# Mutations in a minibinder against an archaeal Sm domain-containing protein

The target is an Sm domain-containing protein from Candidatus Verstraetearchaeota archaeon.

Target sequence: MPRRKLEESAAAKLKRYINKQVEVHLIDGKTIQGILSQVDEEFLNIFLEEAKDGQGRYLPAVFVSGGSISYVSVLPSTEDITRQENLEEKVLELLRGNSDLTISEIAKLLNETPSKIRSVISKLRRSGLIDSRSFKVR

Starting binder sequence: DYKYRIKKNLEFIRSFLKSYAERHGLEIEKGEELFDDLLEEFDKLDEEELKAAAYPIVAVFPFN

Co-folded model of the target and the binder:
Amino acid sequence: MPRRKLEESAAAKLKRYINKQVEVHLIDGKTIQGILSQVDEEFLNIFLEEAKDGQGRYLPAVFVSGGSISYVSVLPSTEDITRQENLEEKVLELLRGNSDLTISEIAKLLNETPSKIRSVISKLRRSGLIDSRSFKVR
Amino acid sequence: DYKYRIKKNLEFIRSFLKSYAERHGLEIEKGEELFDDLLEEFDKLDEEELKAAAYPIVAVFPFN
């Protein structure tokens, strides 16, 4: 049987992103960023709000025809960025208090997955905030 | 058929402009005004331009 995601319509995929900040890549290579406000299922037309073109010009509402779209990328929301930054600070604070904590212990204390904590640790190391071979805070 | 596509695209645009004005507390006529401006631009187009406009790339609506 064919895989269900391969049968999902393009309109259904775009509707998941309604009210999200997206970057629309046009077939001519230009881009428009904005909040995806509405999707037309028949022709895959969309409206963006609070948009900006590639030159940074503010566009309050923009109609983009489905035939003009190459692909659409979702951008991280301000809330997602803030949540990530808050998590990074919490992990750093825990390690200041006890650098012997394991990833599993940190994940349990913060109610997060070990995979998410591992990703945060890697970022803190790349940023120079903790040692590259241990969890010691610098 | 490009005429059908133009009709459906215009219906979608009109519905959105009305909704936008209502959601942002703008005058109820503002969405209709911008839609009428769009129709005036379409009235200027010859047949080849109308066929191309059945697939408009971007239309900007200056709600200020």
């Amino acid at each position: 049987m064919p895989r269900r995601k391969l049968e999902e319509s393009a309109a259904a995929k775009l509707k998941r992103y309604i009210n999200k900040q997206v970057e629309v890549h046009l077939i001519d290579g230009k881009t428009i960023q904005g909040i995806l406000s509405q999707v037309d299922e028949e022709f895959l037309n969309i409206f963006l709000e609070e948009a900006k073109d590639g030159q940074g010009r503010y566009l309050p509402a923009v109609f983009v025809s489905g035939g003009s779209i190459s692909y659409v990328s979702v951008l991280p929301s301000t809330e997602d960025i803030t949540r990530q930054e808050n998590l990074e600070e919490k992990v750093l604070e825990l390690l200041r208090g006890n650098s012997d904590l394991t990833i599993s212990e940190i994940a349990k204390l913060l109610n997060e997955t070990p995979s998410k904590i591992r990703s945060v640790i890697s970022k803190l190391r790349r940023s120079g905030l903790i040692d590259s071979r241990s969890f010691k805070v610098r | 058929d490009y005429k059908y596509r133009i009709k459906k695209n215009l219906e979608f645009i009109r519905s959105f402009l009305k909704s936008y004005a209502e959601r942002h507390g703008l005058e109820i006529e503002k969405g209709e005004e911008l839609f009428d401006d769009l129709l005036e631009e379409f009235d200027k187009l010859d047949e080849e331009e109308l066929k191309a406009a059945a697939y408009p790339i971007v239309a900007v609506f200056p709600f200020n």

Every structure and every outcome below is computed by a prediction model; none has been tested in the laboratory.

## Round 1: P56Y

How is the thermodynamic favourability of binding affected by P56Y in the starting binder?

Prediction: It goes up, plainly, and P56Y becomes part of the current lead. Binder Pro56, in helix 3, offers only a backbone hydrogen bond to target Ser65. Tyr56 lays its side chain against target Ile27 and Gly67, and its backbone bonds to Ser68 instead. The likely reason is size: a large aromatic ring can cover target surface that proline leaves bare.

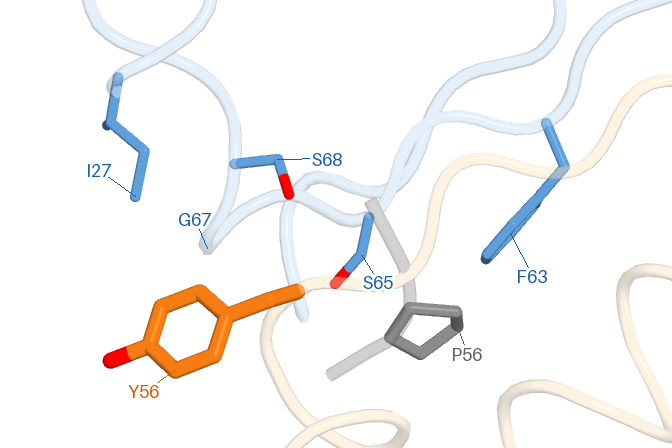
Close-up of P56Y, with the old side chain in gray, the new one in orange and target residues Ile27, Phe63, Ser65, Gly67 and Ser68 in blue. The close-ups each come from a single predicted structure, whose polar contacts are dashed; the text counts only contacts that most of the models share.

## Round 2: R23H

Should I prioritize R23H when choosing which binders to make?

Prediction: No, deprioritize it; modelled binding falls, and the current lead stays. Binder Arg23, in helix 1, forms a salt bridge with target Glu49. His23 keeps no lasting contact with the target. Histidine is shorter and mostly uncharged at neutral pH, so it is probably a poor replacement for arginine beside an acidic residue.

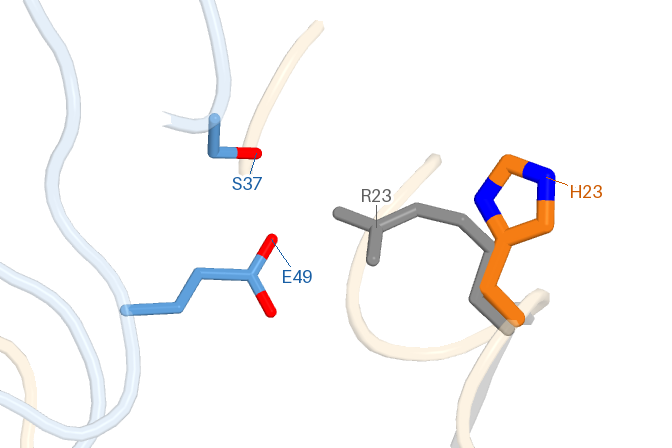
Close-up of R23H, with target residues Ser37 and Glu49.

## Round 3: R5L

In the computational model, does R5L tighten or loosen the complex with the target?

Prediction: It loosens the complex, and the mutation is dropped. Binder residue 5, in helix 1, rests against target Phe43 both as arginine and as leucine. Nearby, binder Tyr4 loses its packing against target Glu42, while binder Ile57 gains a backbone hydrogen bond to Ser65. These mixed changes do not clearly explain the decline.

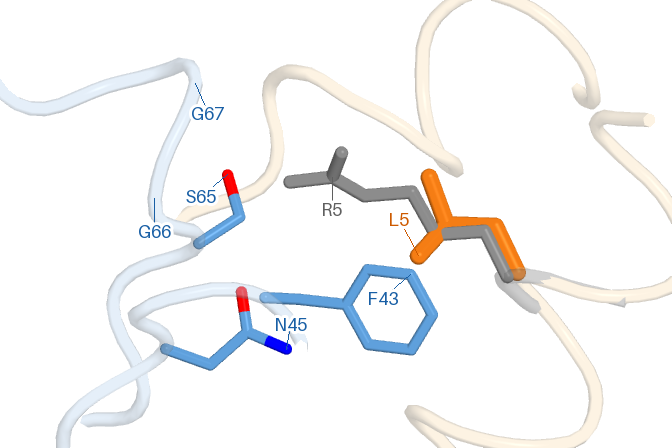
Close-up of R5L, with target residues Phe43, Asn45, Ser65, Gly66 and Gly67.

## Round 4: F12W

I would appreciate it if you could let me know whether the F12W substitution tends to improve or spoil binding to the target.

Prediction: It tends to spoil it, by a large margin in the model, so Phe12 stays in the current lead. This helix 1 residue of the binder sits among target Gln38, Val39, Asp40, Asn45, Phe47 and Phe63. Trp12 keeps all of those neighbours and adds Ile46. More contact does not bring better predicted binding here; perhaps the bulkier ring system fits at a cost that the contacts do not show.

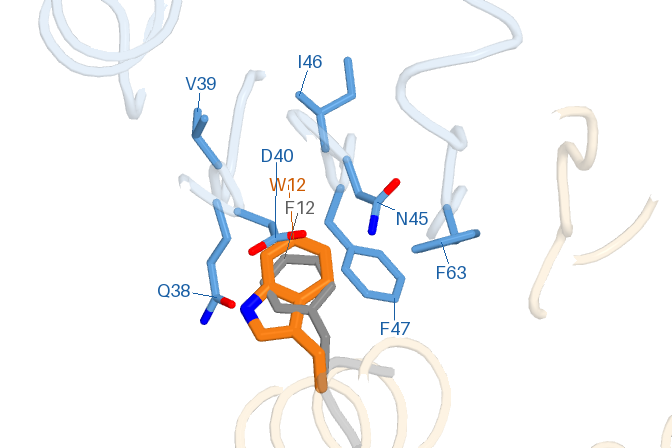
Close-up of F12W, with target residues Gln38, Val39, Asp40, Asn45, Ile46, Phe47 and Phe63.

## Round 5: R23L

Comment on whether R23L favours or disfavours binding to the target.

Prediction: It disfavours binding, strongly in the model, and the current lead is unchanged. Binder Arg23 has its salt bridge with target Glu49; with Leu23, the model cannot settle on a reliable placement, so no new contacts can be read. Leucine has no charge to offer Glu49, which probably contributes to the fall.

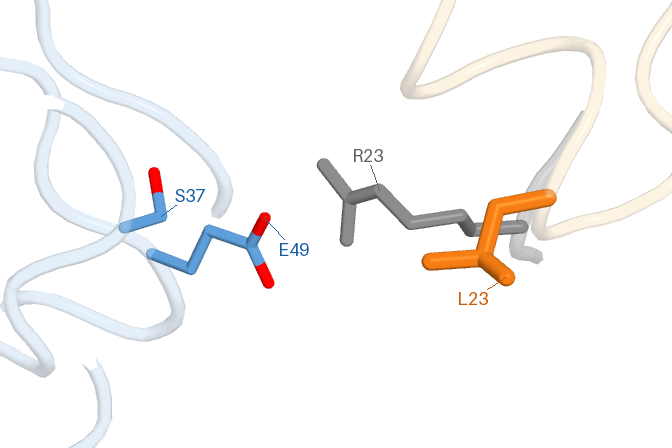
Close-up of R23L, with target residues Ser37 and Glu49.

## Round 6: V60A

How is the thermodynamic favourability of binding affected by V60A?

Prediction: It is essentially unaffected, and the current lead keeps Val60. This residue lies in the binder's strand 1, against target Leu59 and Val62. Ala60 still touches Leu59 but no longer reaches Val62. The lost contact seems to be worth little, as both side chains are small and nonpolar.

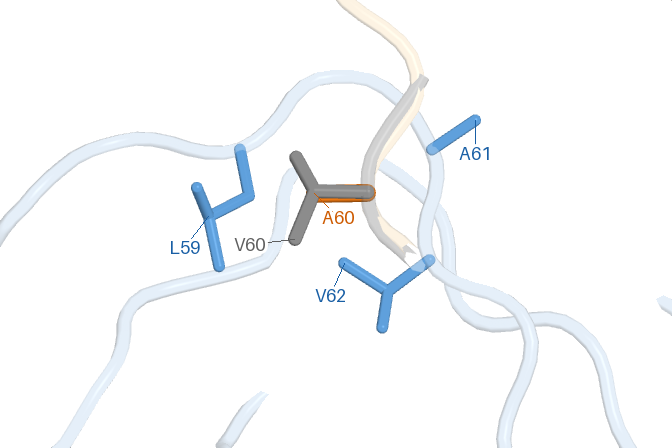
Close-up of V60A, with target residues Leu59, Ala61 and Val62.

## Round 7: A59V

Should I prioritize A59V when choosing which binders to make?

Prediction: Yes, prioritize it; modelled binding rises plainly, and A59V joins the current lead. Binder residue 59, in strand 1, pairs backbone to backbone with target Phe63 before and after the change. Val59 also places its side chain against Phe63, and binder Ile57 gains a backbone hydrogen bond to Ser65. Valine's larger nonpolar side chain plausibly suits the aromatic neighbour better than alanine's.

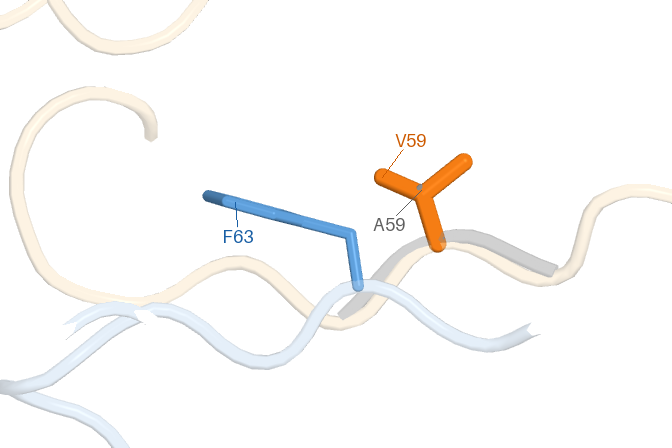
Close-up of A59V, with target residue Phe63.

## Round 8: I13D

In the computational model, does I13D tighten or loosen the complex with the target?

Prediction: It loosens the complex severely, and the mutation is not kept. Binder Ile13, in helix 1, nestles against target Phe47 and Phe63. With Asp13, the model gives no dependable arrangement of the two proteins. A negative charge is likely to be unwelcome where a greasy side chain had met two aromatic rings.

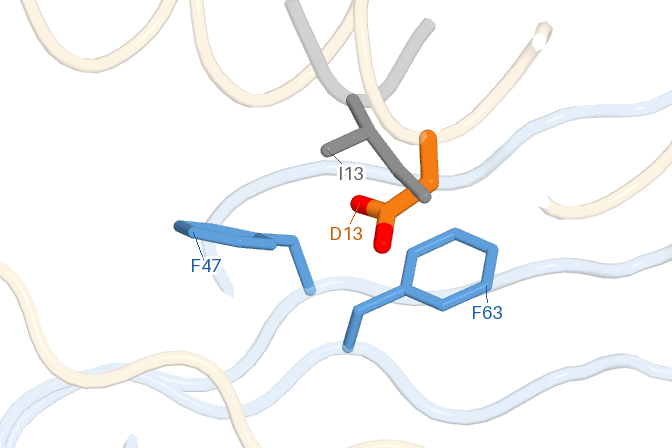
Close-up of I13D, with target residues Phe47 and Phe63.

## Round 9: F16H

I would appreciate it if you could let me know whether the F16H substitution tends to improve or spoil binding to the target.

Prediction: It tends to spoil it, and the predicted loss is large; the current lead retains Phe16. That helix 1 residue of the binder touches target Ser37, Gln38, Phe47, Glu49 and Ala61. His16 holds on to only Gln38 and Phe47. Its smaller, more polar ring probably fills this site less well.

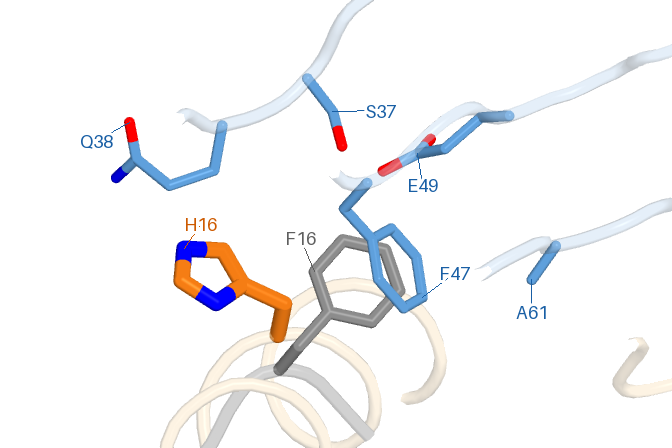
Close-up of F16H, with target residues Ser37, Gln38, Phe47, Glu49 and Ala61.

## Round 10: K8R

Comment on whether K8R favours or disfavours binding to the target.

Prediction: It does neither to any clear degree, and the current lead keeps Lys8. In helix 1, binder Lys8 lies against target Phe43. Arg8 does the same and adds a salt bridge with target Glu42. Since both side chains are positively charged, the swap may change little overall, even with the extra bridge.

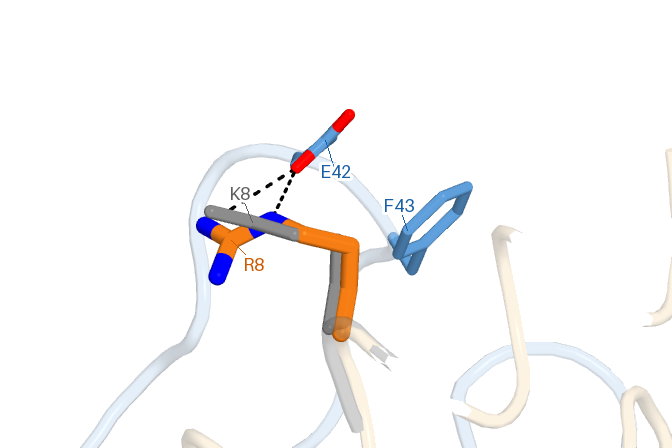
Close-up of K8R, with target residues Glu42 and Phe43.

## Round 11: N9Q

How is the thermodynamic favourability of binding affected by N9Q?

Prediction: It is about the same, so Asn9 remains in the current lead. Binder Asn9, in helix 1, hydrogen-bonds to target Asn45 and packs against Phe63. Gln9 keeps the Phe63 contact but loses the hydrogen bond. That bond therefore seems not to be decisive in the model.

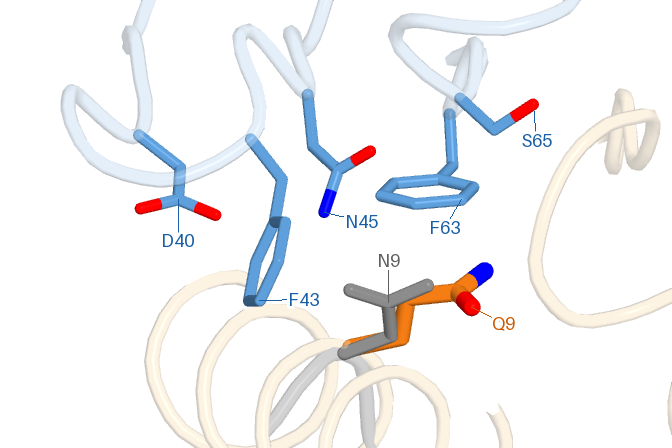
Close-up of N9Q, with target residues Asp40, Phe43, Asn45, Phe63 and Ser65.

## Round 12: F12Y, Y20L and R23M

Should I prioritize F12Y, Y20L and R23M together when choosing which binders to make?

Prediction: No, deprioritize the set; modelled binding falls far, and the current lead stands. All three residues are in the binder's helix 1. Phe12 has its broad set of target neighbours, Tyr20 touches Glu49 and Ala61, and Arg23 bridges to Glu49. In the triple mutant, none of the three is placed reliably. Losing the charge at position 23 may well hurt, but this round cannot divide the blame.

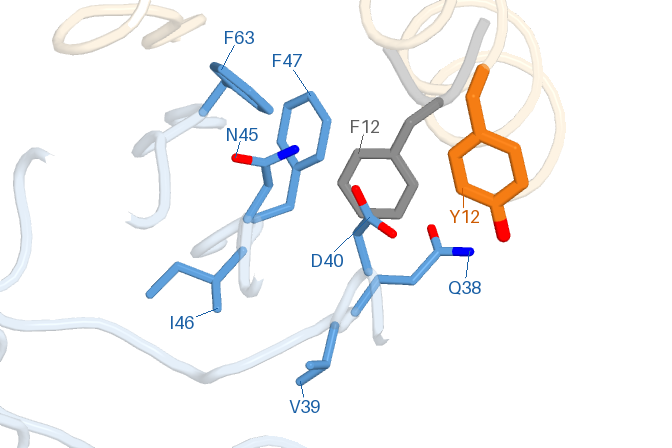
Close-up of F12Y from the triple mutant, laid onto the earlier design's pose, with target residues Gln38, Val39, Asp40, Asn45, Ile46, Phe47 and Phe63.

## Round 13: F12N

In the computational model, does F12N tighten or loosen the complex with the target?

Prediction: Neither, to any clear degree; the current lead keeps Phe12. Asn12 gives up the phenylalanine's packing against the target and has a hydrogen bond to target Asp40 instead. Elsewhere, binder Phe61 exchanges its contact with Phe47 for contacts with Ala61 and Phe63. The contacts do not explain why so much lost packing costs so little.

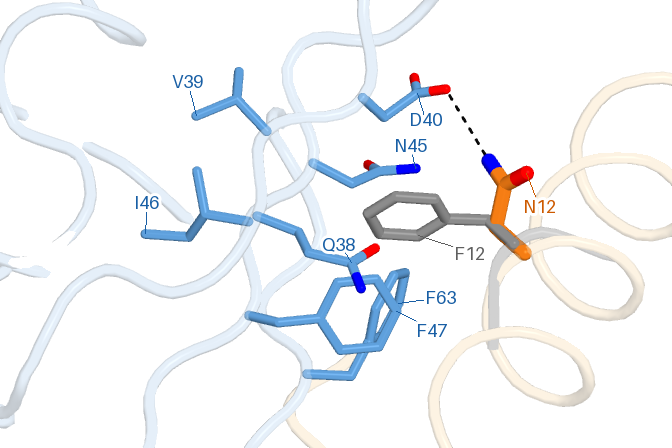
Close-up of F12N, with target residues Gln38, Val39, Asp40, Asn45, Ile46, Phe47 and Phe63.

## Round 14: V59K

I would appreciate it if you could let me know whether the V59K substitution tends to improve or spoil binding to the target.

Prediction: It tends to spoil it, with a large predicted drop, so Val59 stays. In strand 1, binder Val59 pairs with the backbone of target Phe63 and packs on its side chain. Lys59 keeps neither contact, and the whole binder shifts in the model. A long, charged side chain is probably ill suited to a place beside an aromatic ring where valine sits well.

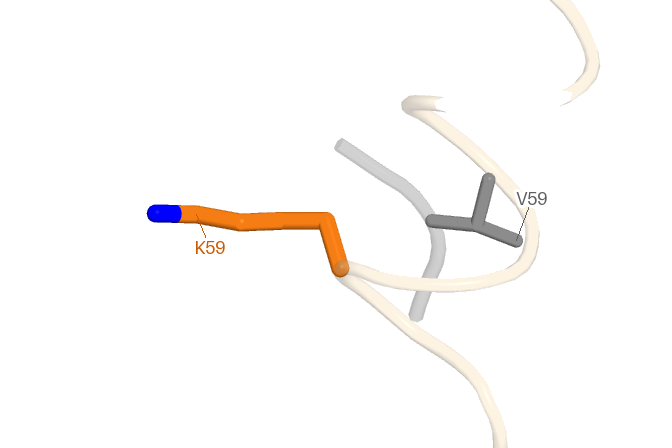
Close-up of V59K, with the old binder laid onto the new pose and no target residue close enough to be drawn.

## Round 15: F16Y

Comment on whether F16Y favours or disfavours binding to the target.

Prediction: It does neither to any clear degree, and the current lead is unchanged. Tyr16, in the binder's helix 1, keeps the packing on target Ser37, Gln38, Phe47 and Glu49, loses Ala61, and gains hydrogen bonds to Ser37 and Glu49. Keeping a large aromatic ring may be what preserves the predicted binding.

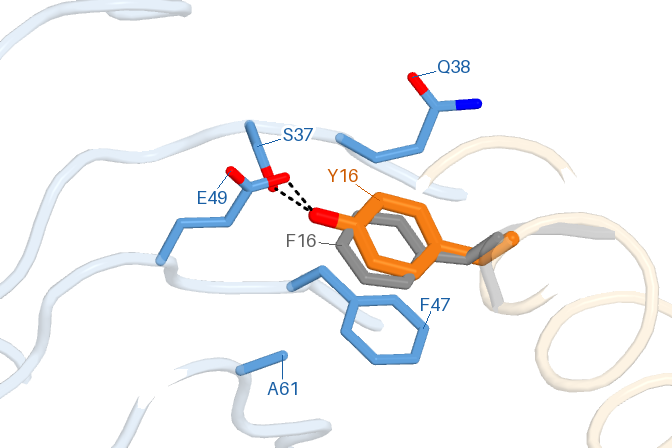
Close-up of F16Y, with target residues Ser37, Gln38, Phe47, Glu49 and Ala61.

## Round 16: F12Y

How is the thermodynamic favourability of binding affected by F12Y alone?

Prediction: It goes down, and Phe12 remains in the current lead. Tyr12 forms hydrogen bonds to target Asp40 and Glu42, but its packing shrinks to Asp40 and Phe47. Lost packing is not a sufficient explanation, because Asn12 loses even more without a clear penalty. The reason stays open.

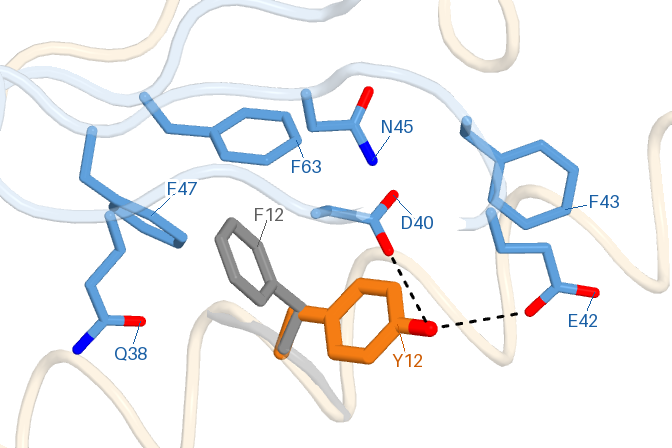
Close-up of F12Y, with target residues Gln38, Asp40, Glu42, Phe43, Asn45, Phe47 and Phe63.

## Round 17: I6L, L45M and I57M

Should I prioritize I6L, L45M and I57M together when choosing which binders to make?

Prediction: Yes, prioritize the set; modelled binding rises plainly, and all three mutations enter the current lead. Binder residues 6, in helix 1, and 45, in a loop, have no lasting target contact before or after. Met57, also in a loop, keeps the packing on target Phe63 and the paired backbone bond with Ser65, but loses a second backbone bond to Ser65. The contacts do not explain the gain, and no single mutation can be credited.

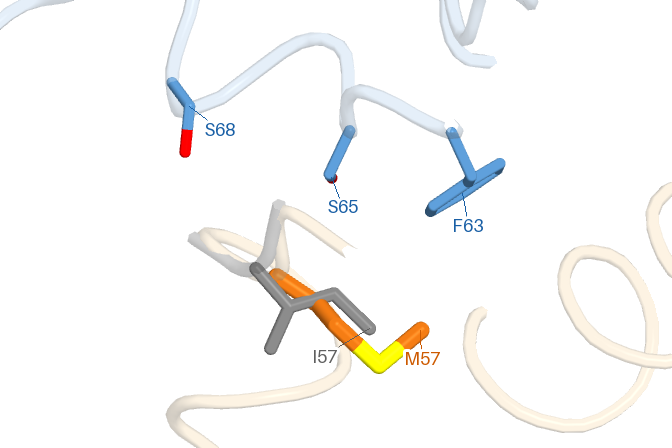
Close-up of I57M, with target residues Phe63, Ser65 and Ser68.

## The overall best design

The lead after Round 17 is the best overall. It carries P56Y, A59V, I6L, L45M and I57M, and its predicted binding is far stronger than that of the starting binder.

Final binder sequence: DYKYRLKKNLEFIRSFLKSYAERHGLEIEKGEELFDDLLEEFDKMDEEELKAAAYYMVVVFPFN

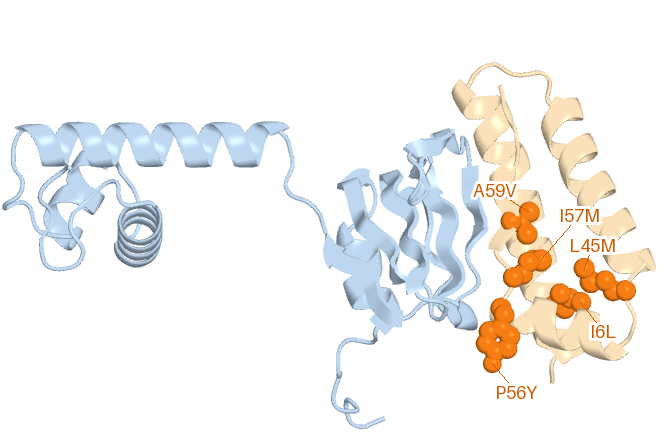
The whole final complex, with the target in pale blue, the binder in pale orange and the side chains that differ from the start shown as orange spheres.

## What this target wants from a binder

The predictions favor a helix 1 that presents greasy and aromatic side chains to target Phe47 and Phe63, with a positive charge at its far end. At position 13, keep a nonpolar residue such as isoleucine and avoid aspartate. At position 16, keep a large aromatic: phenylalanine and tyrosine score alike, while histidine does much worse. At position 23, keep arginine to face the acidic Glu49; histidine and leucine both lose out, and methionine fell only in company with other mutations.

Position 12 is harder to read. Phenylalanine is a sound choice and asparagine is tolerated, but tyrosine is worse and tryptophan much worse, so neither added contacts nor added hydrogen bonds are a safe guide there.

Around helix 3 and strand 1, the predictions favor tyrosine over proline at position 56, and a compact nonpolar residue at position 59, where valine beats alanine and lysine is very poor. Position 60 accepts valine or alanine.

Some positions are forgiving: lysine or arginine serves at 8, and asparagine or glutamine at 9. Arginine is preferred to leucine at 5, for reasons the contacts leave unclear. The combination of Leu6, Met45 and Met57 is favored only as a set, since its members were never separated.